Q: The target is a heme-degrading monooxygenase from Geobacillus: MTAMYLVANEIRVKKGFASQLVKRFEERKGIEKAPGFVRLDILVNEQPNNYDEVRVCTMWETKDAFIGWTKSEAFRKAHDQRGKAPLDYVLGNQMYAYEVALTFGG

The starting design is this minibinder: EELEDFDEEIRALLLFGFAFMRYFGFDYGWPFRITTSKGELYVFVYLENGKIRVLRLKTEEEAYEAWRRFVREVREQ

The predicted pose of the binder on its target:
């Protein structure tokens, strides 16, 4: 029996650019059809003085479901594309992975 | 190091993170700080002849230095 799994990508962008980054995620890229996918949340926190935070959170029924997604052809096709121009407002990122201890709601 | 040298969880996280940075237009390489239940991992992930390569570092600053060095070398080609 395995816990649900959450992967968060914390992306820092230049102050004032959070909405522009969020717009880049409006188009679903097939992740919503991946086996074991639960949900995707795009979170914004504009409180820091020197940047905006955009956090991309994906939740999975299991760690193996997430791993399976990264091995899939759908993942490869969606993510082999090279961006035409660098998003110069992206300052950095950090990634976090969690076992989900408790979750309520839907 | 090769991507295949990492356990499946770390490999998946590296693939996912690098895919974001390629989508953002940083497809030559990117430094990562990855935090899991196993601890923190600092790496520079890059493309070499179409293959994903990974350089493991001791600190986040070392990963960024590796990235800066790589960018200079690529630009000099």
């Amino acid at each position: 029996m395995t816990a649900m799994y959450l992967v968060a990508n914390e992306i820092r962008v230049k102050k004032g650019f959070a909405s522009q980054l969020v717009k880049r995620f409006e188009e679903r890229k097939g992740i919503e059809k991946a086996p074991g996918f639960v949900r995707l949340d795009i979170l914004v926190n504009e409180q820091p003085n020197n940047y905006d935070e955009v956090r991309v959170c994906t939740m999975w029924e299991t760690k193996d479901a997430f791993i399976g997604w990264t091995k899939s052809e759908a993942f490869r096709k969606a993510h082999d594309q090279r961006g035409k121009a660098p998003l110069d407002y992206v300052l950095g990122n950090q990634m976090y992975a969690y076992e989900v201890a408790l979750t309520f709601g839907g | 190091e090769e991507l295949e040298d990492f356990d499946e969880e770390i490999r998946a996280l590296l693939l996912f993170g690098f895919a974001f940075m390629r989508y953002f237009g940083f497809d030559y390489g990117w430094p990562f700080r990855i935090t899991t239940s196993k601890g923190e991992l600092y790496v520079f992930v890059y493309l070499e002849n179409g293959k994903i390569r990974v350089l493991r570092l001791k600190t986040e600053e070392e990963a960024y230095e590796a990235w800066r060095r790589f960018v200079r070398e690529v630009r000099e080609q």

How does it sit?

A: Its first helix lies along the target, with Ala12, Leu13 and Phe16 against target Phe66, and Phe20 and Phe24 against target Phe25. Binder Glu8 and Glu9 form salt bridges with target Lys71 and Lys63. The binder's first strand pairs with the target's backbone at Met95 and Ala97. All structures and binding changes here are computed, and none is confirmed by measurement.

Q: Is binding lower or higher after E8F+E9L+R22A+Y23I?

A: Much lower, by prediction. No reliable pose emerges, so the new contacts are unknown. Greasy side chains cannot make the salt bridges of binder Glu8 and Glu9, which may contribute.

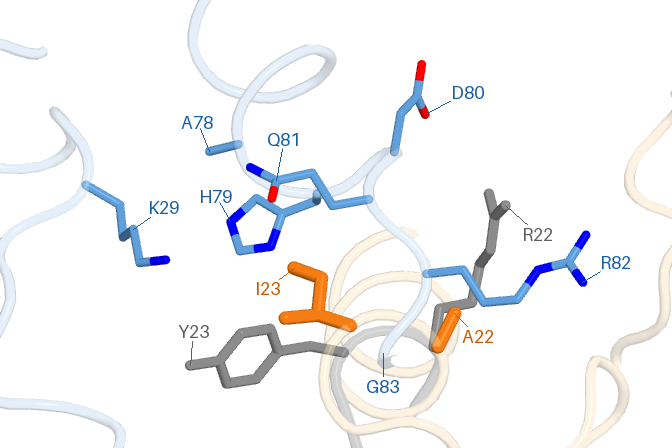
Y23I and R22A, overlaid on the earlier pose near target His79 and Arg82, with old side chains gray, new ones orange and target residues blue. Dashes in these pictures mark polar contacts in a single prediction; the description keeps to bonds found in a majority of the models.

Q: Is the A12P+L15D+R22K+Y64F candidate a weaker or stronger partner?

A: Far weaker, the prediction suggests, again without a trustworthy pose. Proline may disrupt the binder's helix, and aspartate puts a charge where leucine lay against target Phe75.

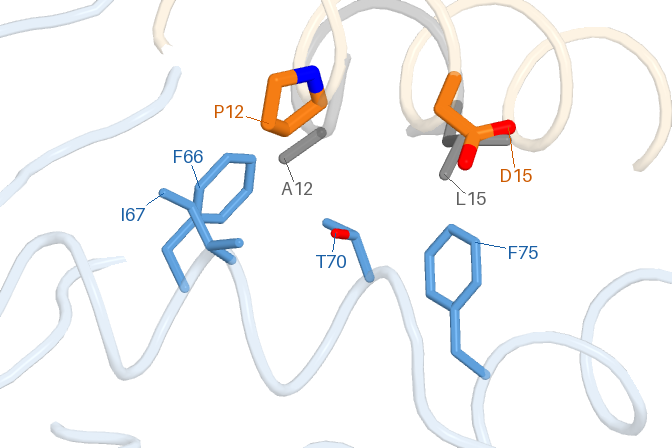
A12P and L15D near target Phe66, Ile67, Thr70 and Phe75.

Q: Does F16E+F20V+F32L reduce binding?

A: No, predicted binding holds, but the starting design stays the running best. Binder positions 20 and 32 now only graze the target. Glu16 gives up packing on target Val7 and Phe75 but hydrogen-bonds to target Trp69, perhaps compensating.

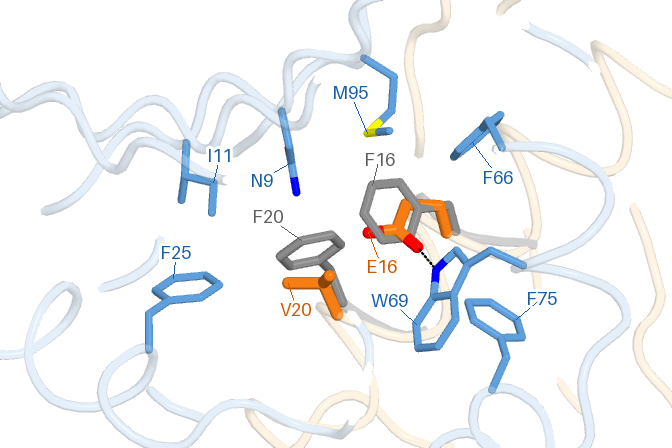
F16E and F20V near target Phe25, Phe66 and Trp69.

Q: Is binding lower or higher after Y23D+F26Y+R33K?

A: Higher, as modelled, and this becomes the running best. Binder Asp23 forms salt bridges with target Lys29 and Lys84. Tyr26 still rests on target Pro86 and adds a hydrogen bond to the backbone of target Leu87. These gains plausibly outweigh the loss of binder residue 33's hydrogen bond to target Gln94 and binder Asp27's salt bridge to target Arg82.

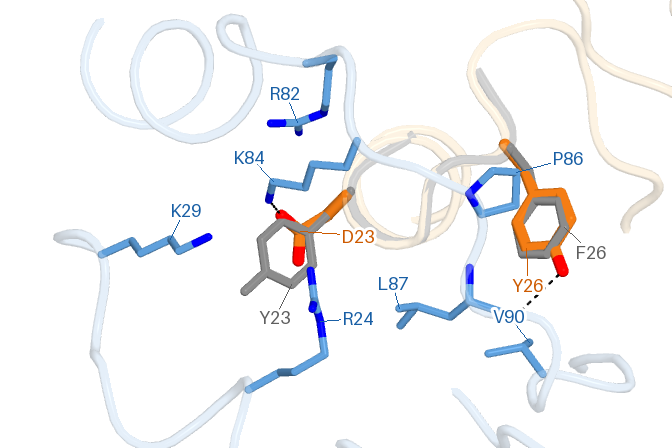
Y23D and F26Y near target Lys29, Lys84, Pro86 and Leu87.

Q: Is A12I+R22Y+Y26V+T36W a weaker or stronger partner?

A: Much weaker, it is predicted, and the pose is uncertain. Isoleucine may crowd the space Ala12 fills against target Phe66, Ile67 and Thr70, and valine lacks binder Tyr26's hydroxyl.

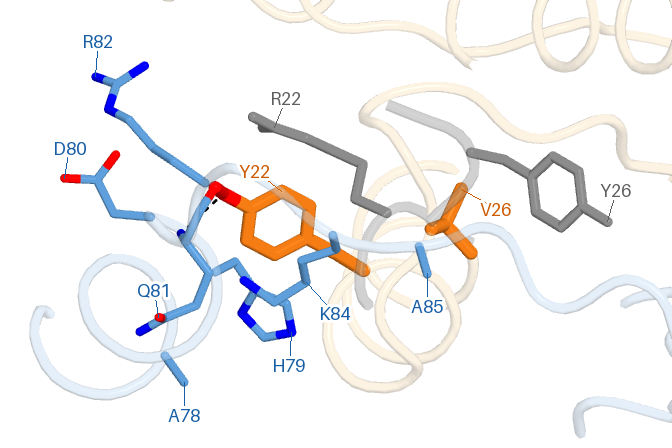
R22Y and Y26V near target His79, Arg82 and Lys84.

Q: Does E8K+L13A+A19E reduce binding?

A: Yes, sharply in the prediction. Binder Ala13 hardly reaches the target, whereas leucine packed against its Val7, Phe66 and Ala97. Lys8 trades target Lys71 for a salt bridge with target Asp64, and Glu19 puts a charge against target Phe75. Lost hydrophobic packing is a likely contributor.

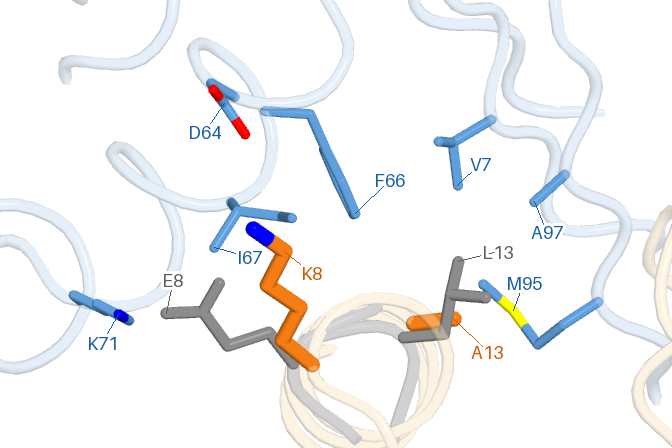
L13A and E8K near target Val7, Asp64, Phe66 and Lys71.

Q: Is binding lower or higher after E8Q+E9M+L15N+E60M?

A: Lower, as computed. Binder Gln8 keeps a hydrogen bond to target Lys71, and Met9 packs more widely, but both salt bridges go, as does the hydrogen bond to target Tyr5. Packing seems a poor substitute for charge beside these lysines.

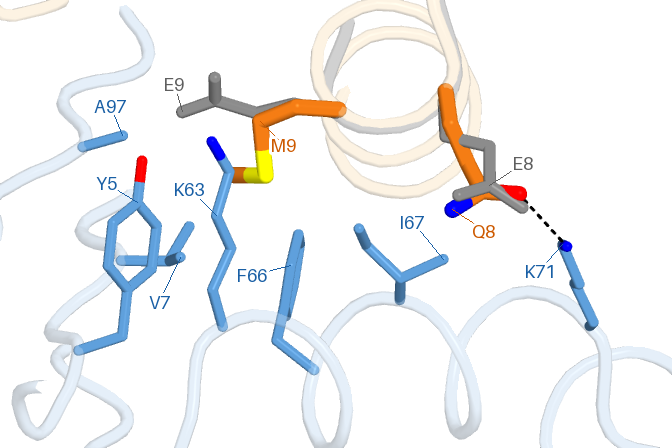
E9M and E8Q near target Tyr5, Lys63 and Lys71.

Q: Is E8L+A19L+K33Q a weaker or stronger partner?

A: Weaker, the prediction indicates. Binder Gln33 gains a hydrogen bond to target Gln94, and Leu19 keeps alanine's neighbours. Leu8, however, loses the salt bridge and only brushes target Ile67 and Lys71, which may be the cost.

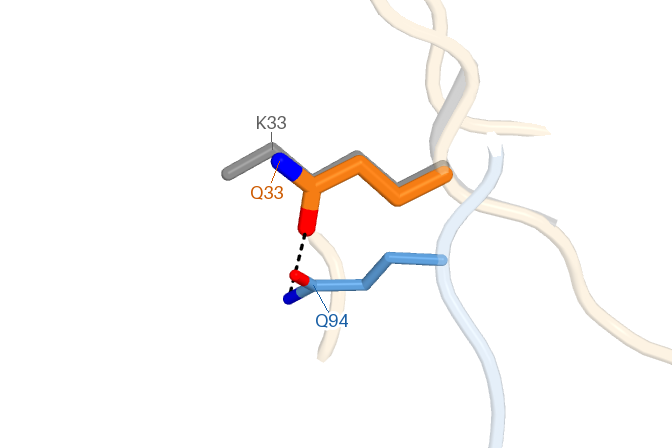
K33Q beside target Gln94.

Q: Does R22K+F24L reduce binding?

A: No, it increases predicted binding, and both edits join the running best. Binder Arg22 sat near target Arg82, a like charge, while Lys22 hydrogen-bonds to the backbone of target His79. Leu24 releases target Ile11 and Phe25 but keeps target Leu21 and Leu87, and binder Phe20 now reaches that Ile11. Less repulsion or an easier fit could explain the gain.

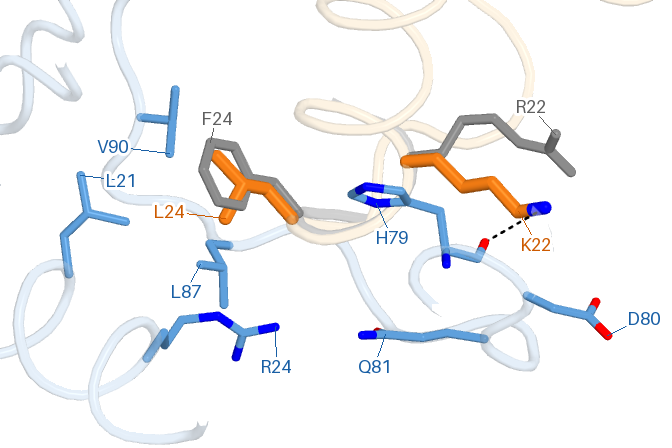
F24L and R22K near target Leu21, His79 and Leu87.

Q: Is binding lower or higher after Y26F+F32Y+Y64H?

A: Lower, by prediction. Binder Phe26 still packs against target Pro86 and Val90 but has no hydroxyl for the target's Leu87 backbone. Binder Tyr32 also loosens from target Asn93 and Met95, so the cost may be shared.

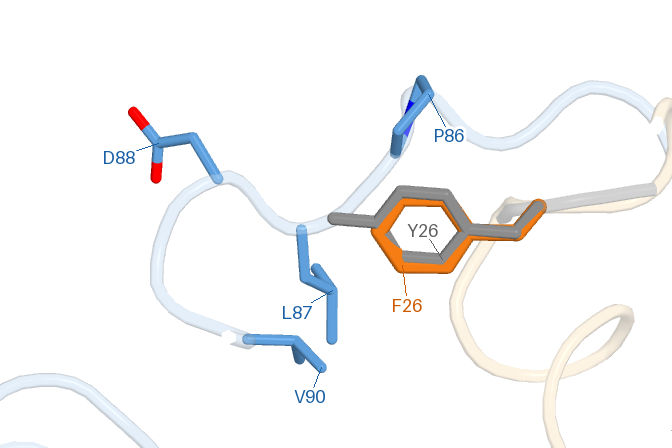
Y26F near target Pro86, Leu87 and Val90.

Q: Is E9K+L13V+Y26F a weaker or stronger partner?

A: Weaker, as modelled. Binder Lys9 faces target Lys63 with a like charge, the shorter Val13 loses target Val7 and Ala97, and position 26 again lacks its hydrogen bond. Each could hurt.

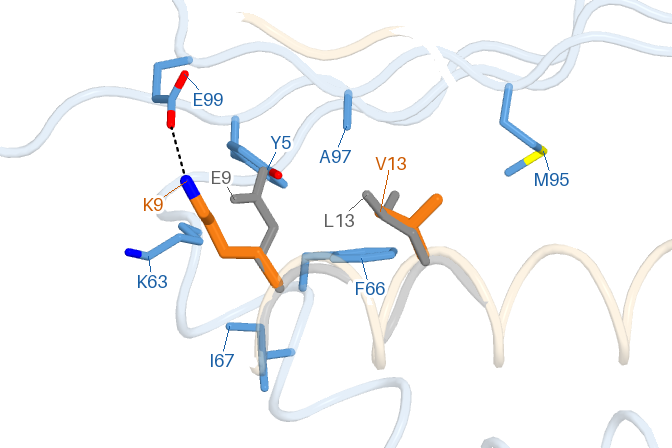
E9K and L13V near target Tyr5, Lys63 and Phe66.

Q: Does L15M+F16D+F32M+E60P reduce binding?

A: Yes, the predicted drop is large. Binder Asp16 loses target Val7 and sets a charge against the nonpolar target Phe66 and Met95, probably a poor match. Met32 makes only glancing contact, and Pro60 may disturb the binder's second helix.

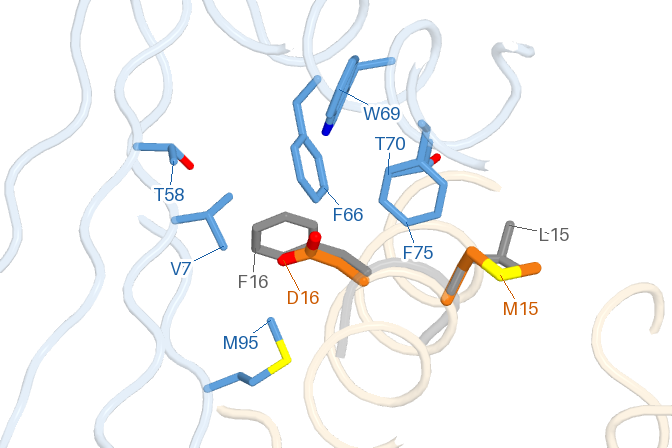
F16D and L15M near target Val7, Phe66, Phe75 and Met95.

Q: Is binding lower or higher after F16E+F20L?

A: Lower, the computation says. Binder Leu20 still packs against target Ile11 and Phe25. Glu16 lies against target Phe66 and Met95, this time without the hydrogen bond to target Trp69, which may leave its charge poorly satisfied.

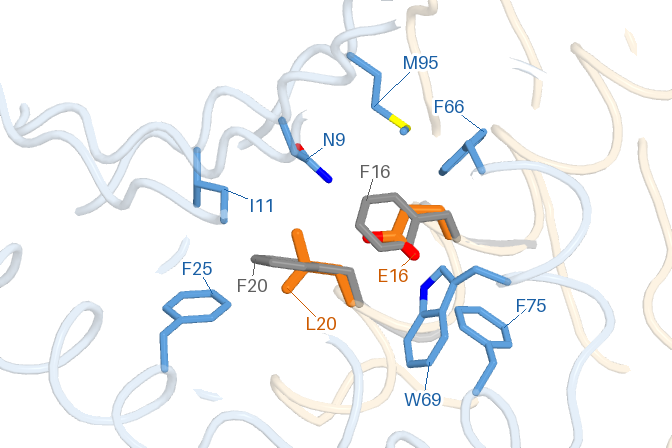
F16E and F20L near target Ile11, Phe25, Phe66 and Met95.

Q: Is F20A+D23V+I34F a weaker or stronger partner?

A: Neither, by prediction, so these edits are not kept. Binder Ala20 gives up most of phenylalanine's packing. Val23 loses a hydrogen bond to target His79 but keeps the backbone one to target Arg24, and Phe34 still rests on target Met95. A large side chain at 20 seems dispensable.

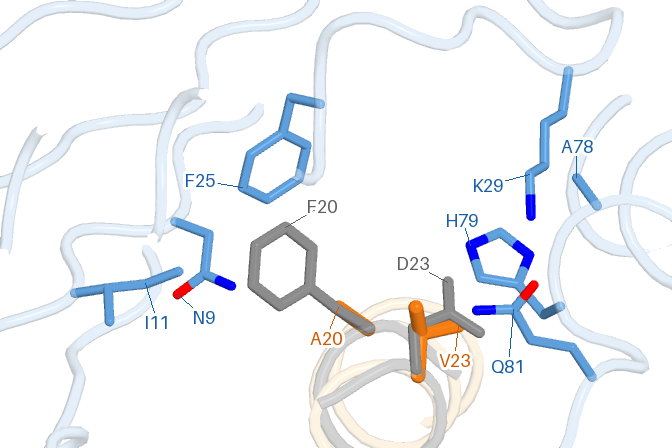
D23V and F20A near target Ile11, Phe25 and His79.

Q: Does E9S+L13G+L15I+D23E reduce binding?

A: Yes, predicted binding falls steeply. Binder Ser9 loses the bonds to target Tyr5 and Lys63, while Gly13 has no side chain to pack and may weaken the helix. Glu23's new salt bridge with target Arg28 apparently cannot compensate.

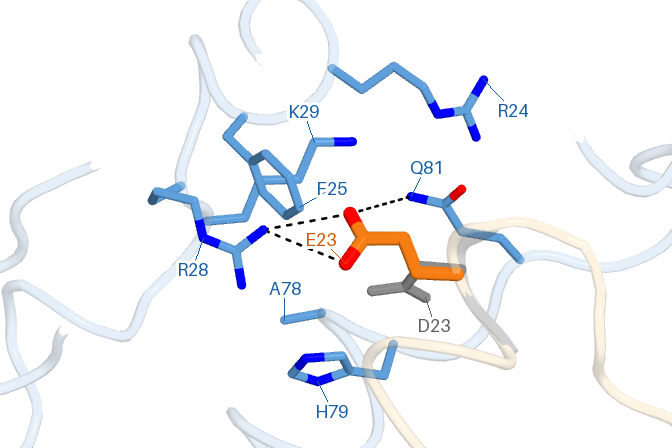
D23E near target Arg24, Arg28 and His79.

Q: Is binding lower or higher after F20L+Y28D+W30Y+R75A?

A: Higher, as predicted, making this the running best. Binder Leu20 packs against target Asn9 and Phe25, while binder Leu13 gains target Met95 and binder Met21 gains target Asn93. Yet Tyr30 loses tryptophan's hydrogen bond to that Asn93, and binder positions 28 and 75 make no lasting contact. The contacts do not clearly explain the gain.

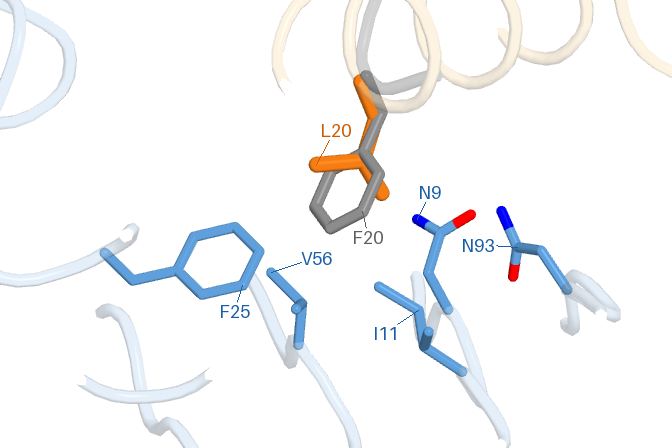
F20L near target Asn9, Ile11 and Phe25.

Q: Is E9N+L24F+I34F+E60R a weaker or stronger partner?

A: Far weaker, in the prediction. Binder Phe24 regains broad packing, including target Ile11 and Phe25, and Asn9 still hydrogen-bonds to target Tyr5. But the salt bridges from binder positions 9 and 23 to target Lys63 and Lys29 disappear, which may matter more.

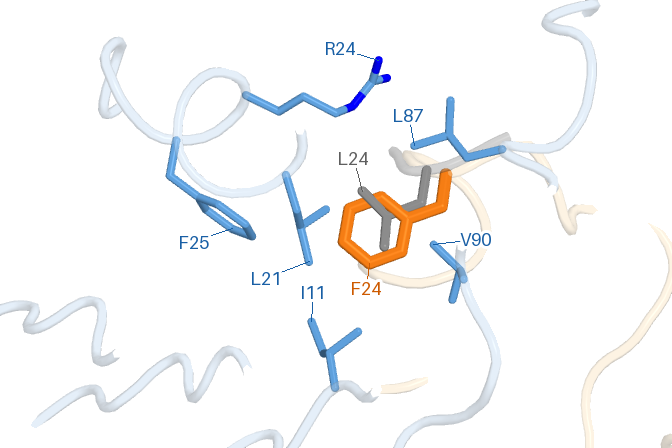
L24F near target Ile11, Leu21, Phe25 and Leu87.

Q: Does F16E+V43I reduce binding?

A: Yes, greatly, as modelled. Binder position 43 stays clear of the target, so suspicion falls on Glu16, which hydrogen-bonds to target Asn9 but loses target Val7. Since F16E was tolerated alongside F20V+F32L, its cost seems to depend on context.

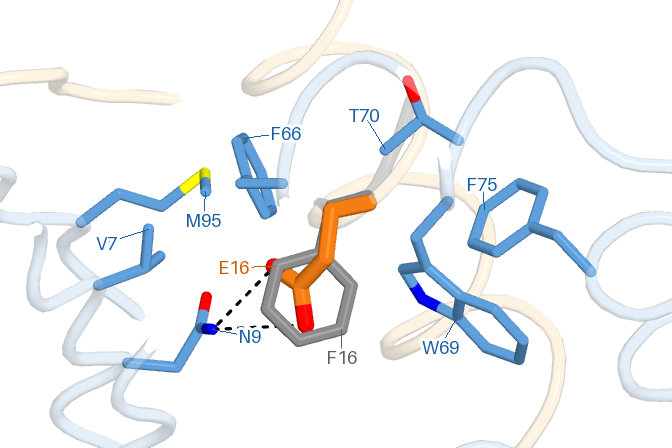
F16E near target Val7, Asn9 and Phe66.

Q: Which design is best overall?

A: The one carrying F20L+R22K+Y23D+F24L+F26Y+Y28D+W30Y+R33K+R75A, with a confidently modelled interface and far stronger predicted binding than the start: EELEDFDEEIRALLLFGFALMKDLGYDDGYPFKITTSKGELYVFVYLENGKIRVLRLKTEEEAYEAWRRFVREVAEQ

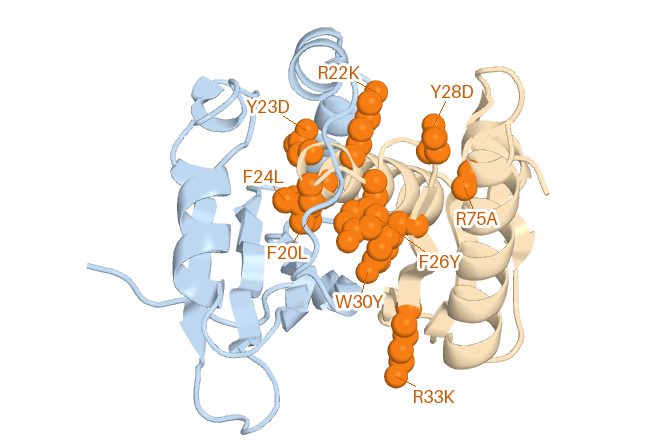
The final complex, with the target pale blue, the binder pale orange and side chains that differ from the start as orange spheres.

Q: What does this target want from a binder?

A: Edits came in groups, so lessons about single positions are inferences. The predictions favor glutamates at binder positions 8 and 9, facing target Lys71 and Lys63, followed by a hydrophobic helix face of Ala12, Leu13 and Phe16 around target Phe66.

Further along the binder, they favor leucine at 20 and 24, though 20 tolerates smaller residues. Lys22 and Tyr26 supply hydrogen bonds to the target's backbone, and Asp23 suits the nearby target lysines, although valine is tolerated there in one combination. Binder residues 33 to 35 maintain the strand pairing along target Met95 to Ala97.

They disfavor removing or reversing the charges at binder positions 8 and 9, shrinking Leu13, dropping Tyr26's hydroxyl and, in most settings, placing an acid at 16.